Target, a YCII-related domain-containing protein from Micrococcales: MKHLLLIPNNPDTWKTIDPAEIDAIMQAHTSLQQELLASGEFVEASELSEEAKFVTSNDGKYTVTDGPFIETKEFMAGYYIVDCVDMERAVEIAGKLGEAKLWPIEIRRINA

Starting minibinder: IPEEMMTRRQKLERLRKKVEALLKEKEAAHAEAIAKGSSDKRQRNLRALARFVGMQLRYVERLQ

Backbone model:
């Protein structure tokens, strides 16, 4: 079953983190990717841009904004899609990310 | 220079060099797998690792 792992980032916090901690977080990503490729659980992962657009439609007209998430400095900085047996395994995978020590990782099952 | 005396810029440059070396290692492993005729799965996995480290390198460069 596929699960989406959403990894947030706070730019103010991230700018000040010791580069040794950034290195450890990047190593955890590389190690996790190698593990998931070997187990067959890896589907994809990528960095996301900080720029976001939000679109609403009303009476056939579209409104485009940078909010509502522009009001916080946090943004979704990256994601994984993993194909694993259950949510309990998805939680275990997310717990291996160094970002989990800084802020919560959101996990959503992709219903198919 | 002792770790505690390094500036953030110096630490980031050290990290960039480390990630660049790792990228070259992963690229070389992928090229070797192609040359040896390794399995499709092994070739795809090594390519994916190299691409991932490439993303990390670009990210560190943007922090500078």
């Amino acid at each position: 079953m596929k699960h989406l792992l959403l990894i947030p980032n706070n730019p103010d916090t991230w700018k000040t983190i010791d580069p040794a901690e950034i290195d450890a977080i990047m190593q955890a990503h590389t190690s996790l990717q190698q593990e998931l490729l070997a187990s067959g659980e890896f589907v994809e992962a990528s960095e996301l841009s900080e720029e976001a657009k939000f679109v609403t439609s009303n009476d056939g007209k579209y409104t485009v904004t940078d909010g509502p998430f522009i009001e916080t400095k946090e943004f979704m900085a990256g994601y994984y899609i993993v194909d694993c047996v259950d949510m309990e395994r998805a939680v275990e995978i997310a717990g291996k990310l160094g970002e989990a020590k800084l802020w919560p990782i959101e996990i959503r099952r992709i219903n198919a | 220079i002792p770790e505690e005396m390094m500036t953030r810029r110096q630490k980031l440059e050290r990290l960039r060099k480390k990630v660049e070396a790792l990228l070259k290692e992963k690229e070389a492993a992928h090229a070797e797998a192609i040359a040896k005729g390794s399995s499709d799965k092994r070739q795809r996995n090594l390519r994916a690792l190299a691409r991932f480290v490439g993303m990390q390198l670009r990210y560190v460069e943007r922090l500078q």

All structures and binding outcomes here were predicted by computation, not measured.

Bearing the Tyr59 to Arg swap, the binder was predicted to bind the target more strongly. On the binder's second helix, Tyr59 had hydrogen-bonded to target Trp14 and rested against that ring and Met26. Arginine stayed against Trp14 and formed a salt bridge with target Glu47, while binder Leu63 also came into contact with Trp14. The charge pairing probably helped offset the lost hydrogen bonds, including that from binder Gln56 to the backbone of target Met26. This design became the baseline.

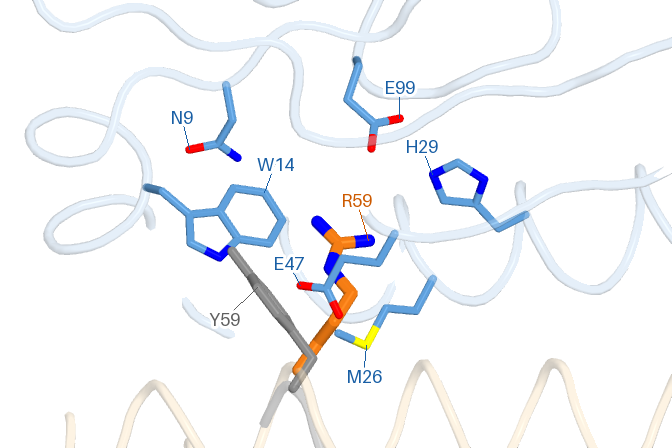
Tyr59 to Arg, with the old side chain in gray, the new one in orange, and target residues including Trp14, Met26 and Glu47 in blue. Throughout, dashed lines are the polar contacts of just the one model drawn; a bond that most other predictions lack is treated as absent in the text.

The Arg8 to Leu variant's predicted affinity fell sharply. From the binder's first helix, Arg8 had hydrogen-bonded to the backbone of target Lys15 and Ile17 and leaned on Thr16. A leucine side chain cannot donate such bonds, which may explain why the variant could not be placed reliably on the target.

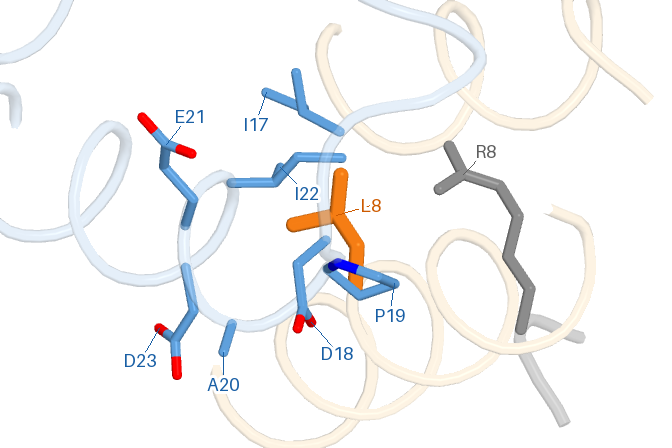
Arg8 to Leu, overlaid on the baseline pose near target Ile17, Asp18 and Pro19.

Swapping Leu63 to Met left the modelled complex about as stable as before. Near the end of the binder's second helix, leucine had touched target Trp14, and methionine reached both Trp14 and Ile22. The flexible nonpolar side chain seemed an adequate substitute, but its added reach brought no clear benefit, and the baseline kept leucine.

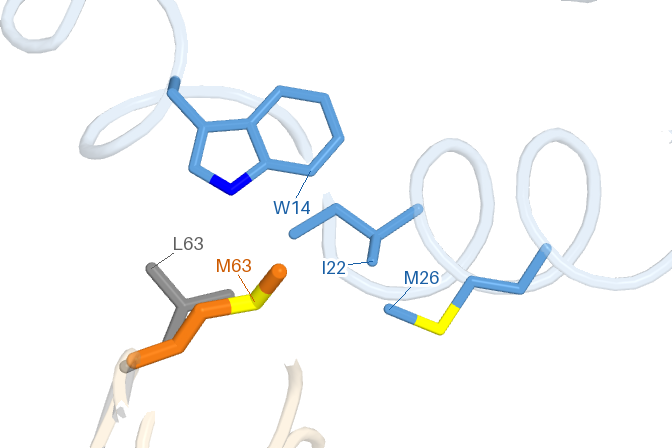
Leu63 to Met beside target Trp14, Ile22 and Met26.

Gln56 to Pro was a probable impairment, and a large one. Binder Gln56 had lain against target Met26, and the variant had no dependable bound arrangement. Proline lacks the backbone hydrogen that a helix needs, so it likely distorted the second helix as well as disturbing that contact.

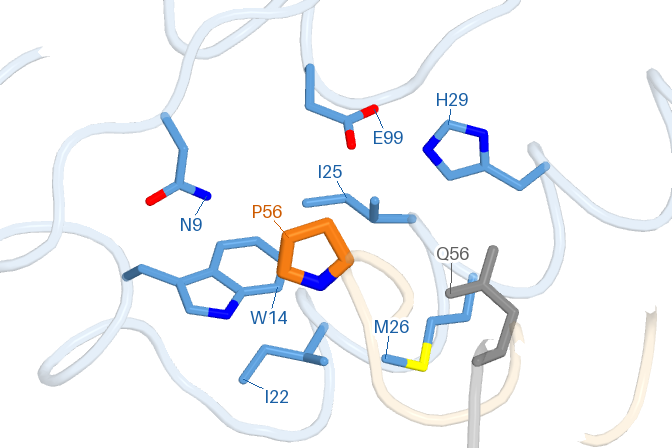
Gln56 to Pro, overlaid on the baseline pose near target Ile22, Met26 and His29.

Together, Arg8 to Met, Lys11 to Leu, Lys18 to Arg and Phe52 to Asn greatly weakened predicted binding. In the baseline, binder Arg8 had held the target backbone, Lys11 had touched target Pro19, Lys18 had paired with target Asp23, and Phe52 had sat against target His29, Thr30 and Gln33. No convincing complex emerged to show what survived. Losing Arg8 may have been enough, given the leucine result, but the swaps could not be judged separately.

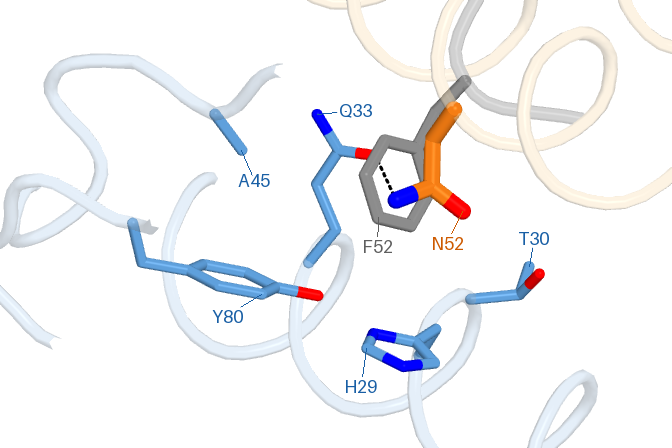
Phe52 to Asn, one of the combined swaps, with target His29, Thr30, Gln33 and Tyr80.

With Arg8 changed to Tyr, the binder was expected to bind far less strongly, and its position on the target became uncertain. Tyrosine is large and can donate a hydrogen bond, but its stiff, neutral ring apparently could not reproduce arginine's hold on the backbone of target Lys15 and Ile17.

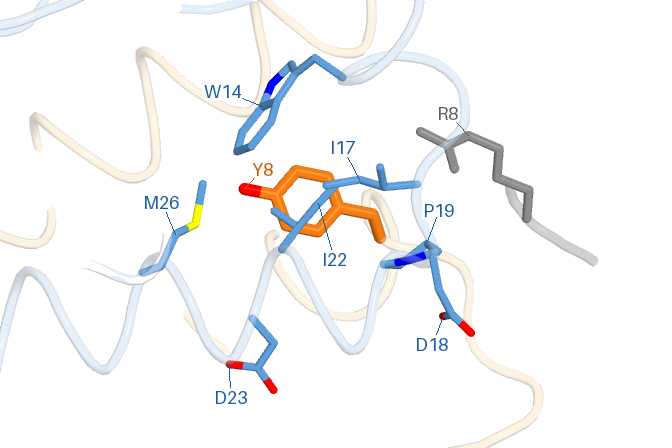
Arg8 to Tyr, overlaid on the baseline pose near target Trp14, Ile17 and Pro19.

The Leu63 to Val variant's computed affinity decreased. Valine still touched target Trp14 and added Ile22, but elsewhere binder Lys18 lost its packing against target Asp23, as did binder Arg59 against target Glu47. The shorter side chain, which branches next to the backbone and suits helices less well, may have altered how the binder sat.

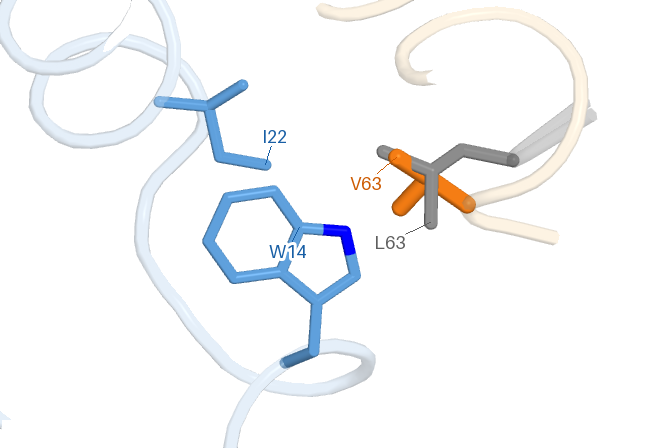
Leu63 to Val beside target Trp14 and Ile22.

Combining Lys11 to Ser, Leu15 to Glu, Arg59 to Asn and Leu63 to Val destabilized the predicted complex. Binder Ser11 still touched target Pro19, but Glu15 put a negative charge near target Asp23, where leucine had packed. Binder Asn59 hydrogen-bonded to target Asn9 in place of the Glu47 salt bridge, and Val63 met target Trp14 and Lys15. The binder shifted, gaining contacts with target Leu37, Phe42 and Val43 while its Lys18 lost the salt bridge to Asp23. Poorer charge matching was a plausible cause, although Val63 had also done harm alone.

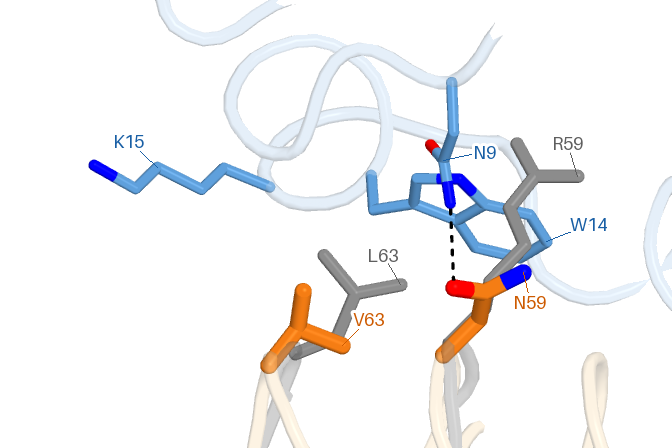
Arg59 to Asn and Leu63 to Val near target Asn9, Trp14 and Lys15, with the old binder overlaid on the new pose.

Arg8 to Gln came out as a probable severe impairment, with no trustworthy placement on the target. Glutamine offers hydrogen-bond donors, but it is shorter than arginine and uncharged. Polarity alone seemed insufficient to engage the backbone of target Lys15 and Ile17.

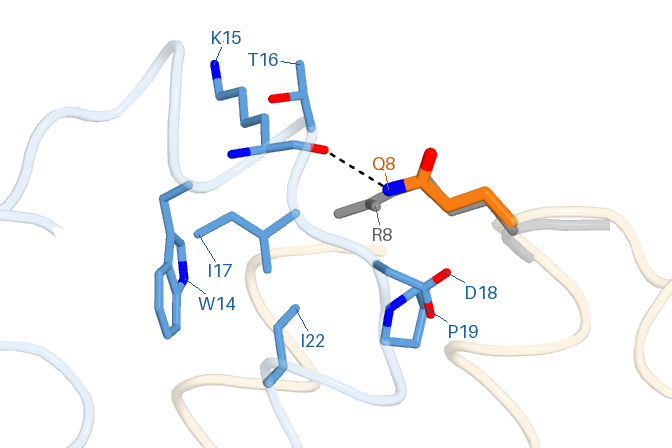
Arg8 to Gln with target Lys15, Thr16, Ile17 and Pro19.

Leu49 to Trp weakened binding in the prediction. On the binder's second helix, leucine had fitted against target Gln33, Gln34 and Leu37. Tryptophan kept those neighbors and extended to target Thr30, which binder Phe52 no longer touched. The bulky ring may have crowded the phenylalanine a helical turn away.

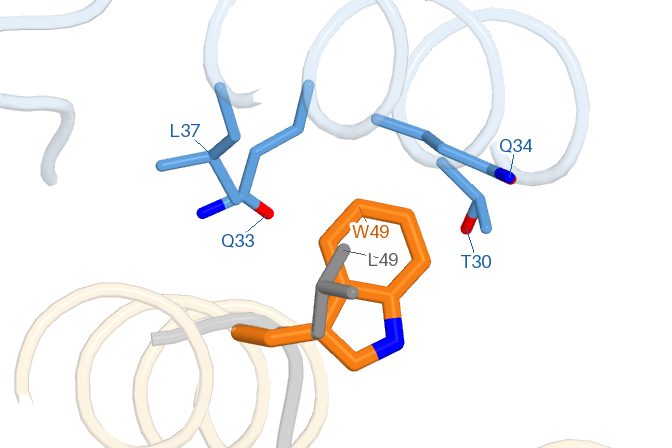
Leu49 to Trp among target Thr30, Gln33, Gln34 and Leu37.

Carrying the Leu63 to Lys swap, the binder was predicted to hold the target much less strongly. Leucine had covered part of target Trp14, whereas the lysine variant settled into no reliable complex. A charged tip probably suited this nonpolar contact poorly, perhaps more so with target Lys15 nearby.

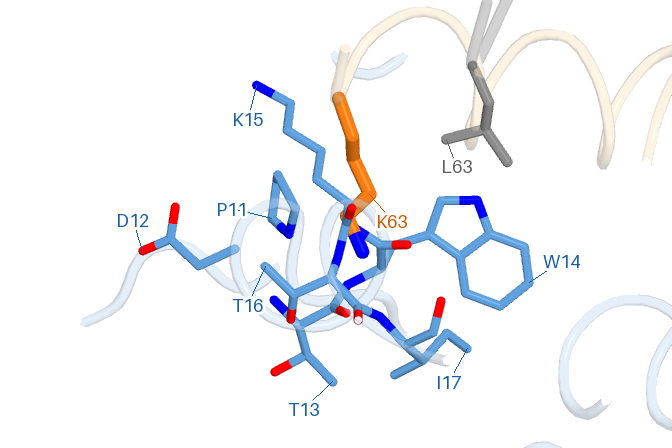
Leu63 to Lys, overlaid on the baseline pose near target Thr13, Trp14 and Lys15.

For the design combining Asn45 to Ala, Ala48 to Ser, Met55 to Ala and Gln64 to Leu, predicted affinity increased. Binder position 45 moved from target Leu37 to Phe42. Binder Ala48 had touched Leu37 and made a backbone hydrogen bond to target Gln33; serine instead lay against target Phe42 and Glu44 and hydrogen-bonded to the backbone of target Ala45. Binder Ala55 kept methionine's contact with target Glu47 but not Ser46, and position 64 made no lasting contact before or after.

Nearby, binder Phe52 traded target Thr30 for Ser46 and Tyr80, and Leu49 left target Gln34 and Leu37. Binder Arg8 also gained target Pro19. The second helix seemed to fit better along the target's strands, though no single swap could be credited. All four joined Arg59 in the baseline.

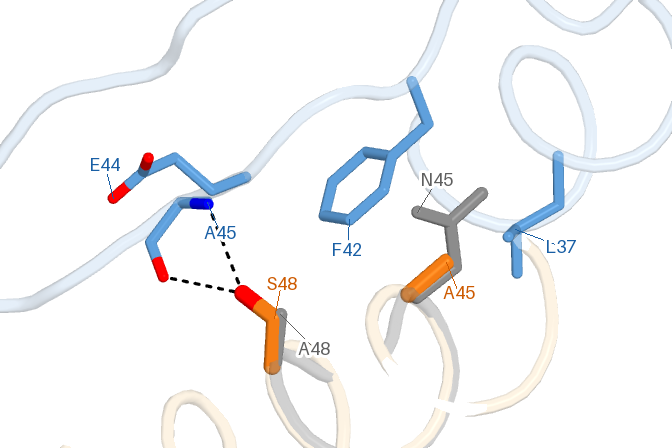
Ala48 to Ser and Asn45 to Ala near target Leu37, Phe42, Glu44 and Ala45, with the old binder overlaid on the new pose.

Changing Leu46 to Phe left the computed stability of the complex essentially unchanged. Binder Leu46 had touched target Leu37 from the second helix, while phenylalanine found no consistent partner. That contact apparently contributed little, and the baseline retained leucine.

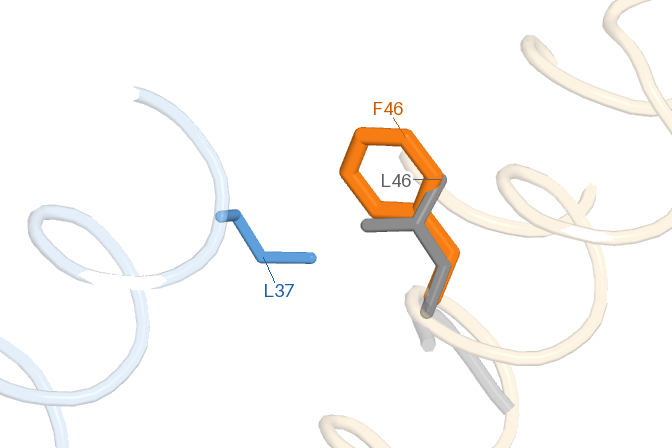
Leu46 to Phe, shown with target Leu37.

Leu63 to Tyr was a probable impairment. Leucine in this baseline touched target Trp14 and Lys15, but tyrosine kept only Trp14. Binder Arg8 also adjusted, gaining a hydrogen bond to the Trp14 backbone and losing its contact with target Thr16. The larger, more polar ring may have fitted this end of the interface less well.

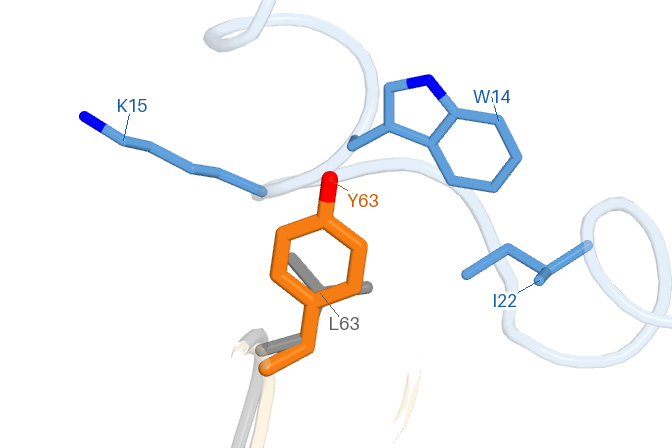
Leu63 to Tyr beside target Trp14, Lys15 and Ile22.

Arg8 to Gln, repeated on the newer baseline, weakened predicted binding. Glutamine touched target Pro19 but lost Thr16 and the hydrogen bonds to the Lys15 and Ile17 backbone. The penalty was smaller than before and the binder kept a defined position, possibly because the revised second helix compensated in part.

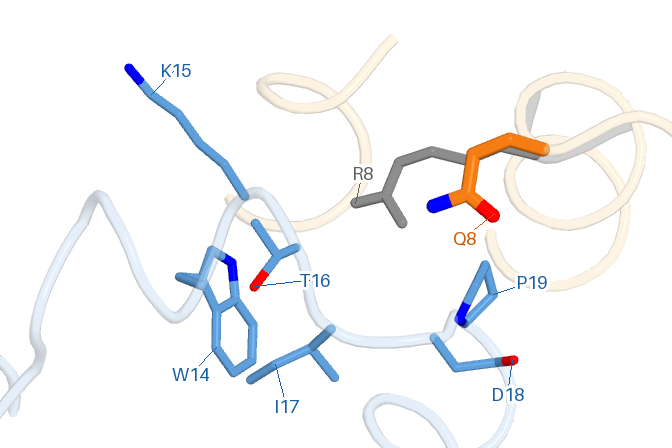
Arg8 to Gln near target Lys15, Thr16, Ile17 and Pro19.

With Lys11 swapped to Glu, the binder was modelled as binding less strongly. Both side chains reached from the first helix to target Pro19, but glutamate brought a negative charge close to target Asp18. Repulsion was the likely cost, and a new contact between binder Phe52 and target Gln33 did not make up for it.

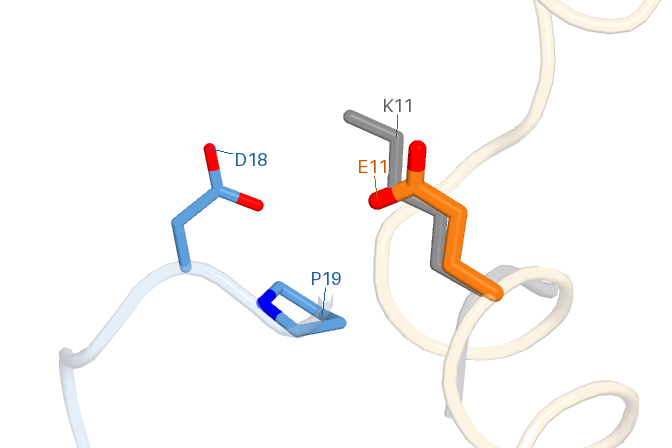
Lys11 to Glu beside target Asp18 and Pro19.

The Leu49 to Ile variant's predicted affinity rose substantially. Binder Leu49 had touched only target Gln33 in this baseline; isoleucine kept that contact and added Phe42. Since the two side chains are the same size, the gain probably came from shape, with isoleucine's branch near the backbone bringing nonpolar surface to the target's ring. The swap was kept.

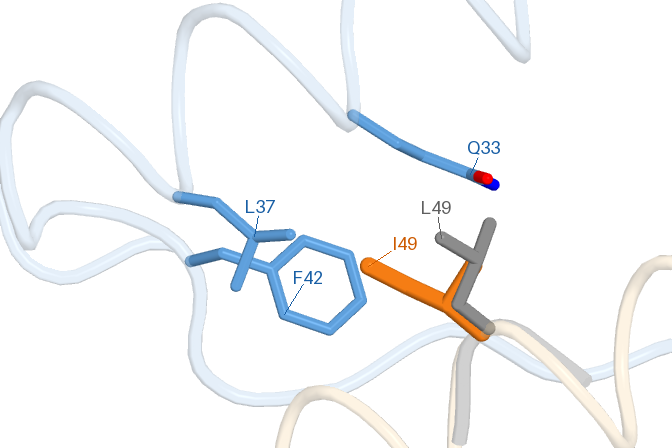
Leu49 to Ile with target Gln33, Leu37 and Phe42.

That design was the best overall, with a confidently modelled interface and far better predicted binding than the start. It carried Asn45 to Ala, Ala48 to Ser, Leu49 to Ile, Met55 to Ala, Tyr59 to Arg and Gln64 to Leu.

Final minibinder: IPEEMMTRRQKLERLRKKVEALLKEKEAAHAEAIAKGSSDKRQRALRSIARFVGAQLRRVERLL

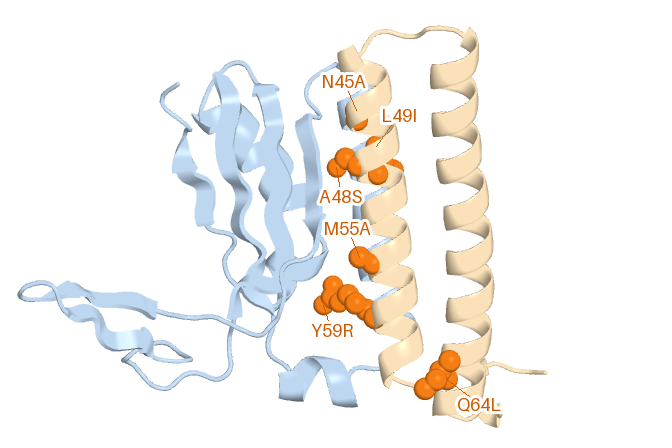
The whole final complex, with the target in pale blue, the binder in pale orange and the side chains that differ from the start as orange spheres.

On the binder's first helix, the predictions favored arginine at position 8 to hold the backbone of target Lys15 and Ile17; every replacement tried fared worse. They also favored lysine over glutamate at 11, facing target Asp18. Binder Leu15 against target Ile22 and Asp23, and Lys18 paired with Asp23, supported this face, although neither was varied alone.

On the second helix, the predictions favored isoleucine at 49 against target Gln33 and Phe42, arginine at 59 alongside target Trp14 and Glu47, and leucine or methionine at 63 on Trp14. In the final model Arg59 only packed against Glu47, with binder Arg62 supplying the salt bridge. Small side chains at 45, 48 and 55, including the serine bonded to the target backbone, were supported only as a group with Leu64. The best design also kept Phe52 against target His29 and Tyr80, and Gln56 and Val60 against target Met26. The predictions argued against acidic residues facing target Asp18 or, less certainly, Asp23, and against binder proline at 56, tryptophan at 49, and valine, tyrosine or especially lysine at 63.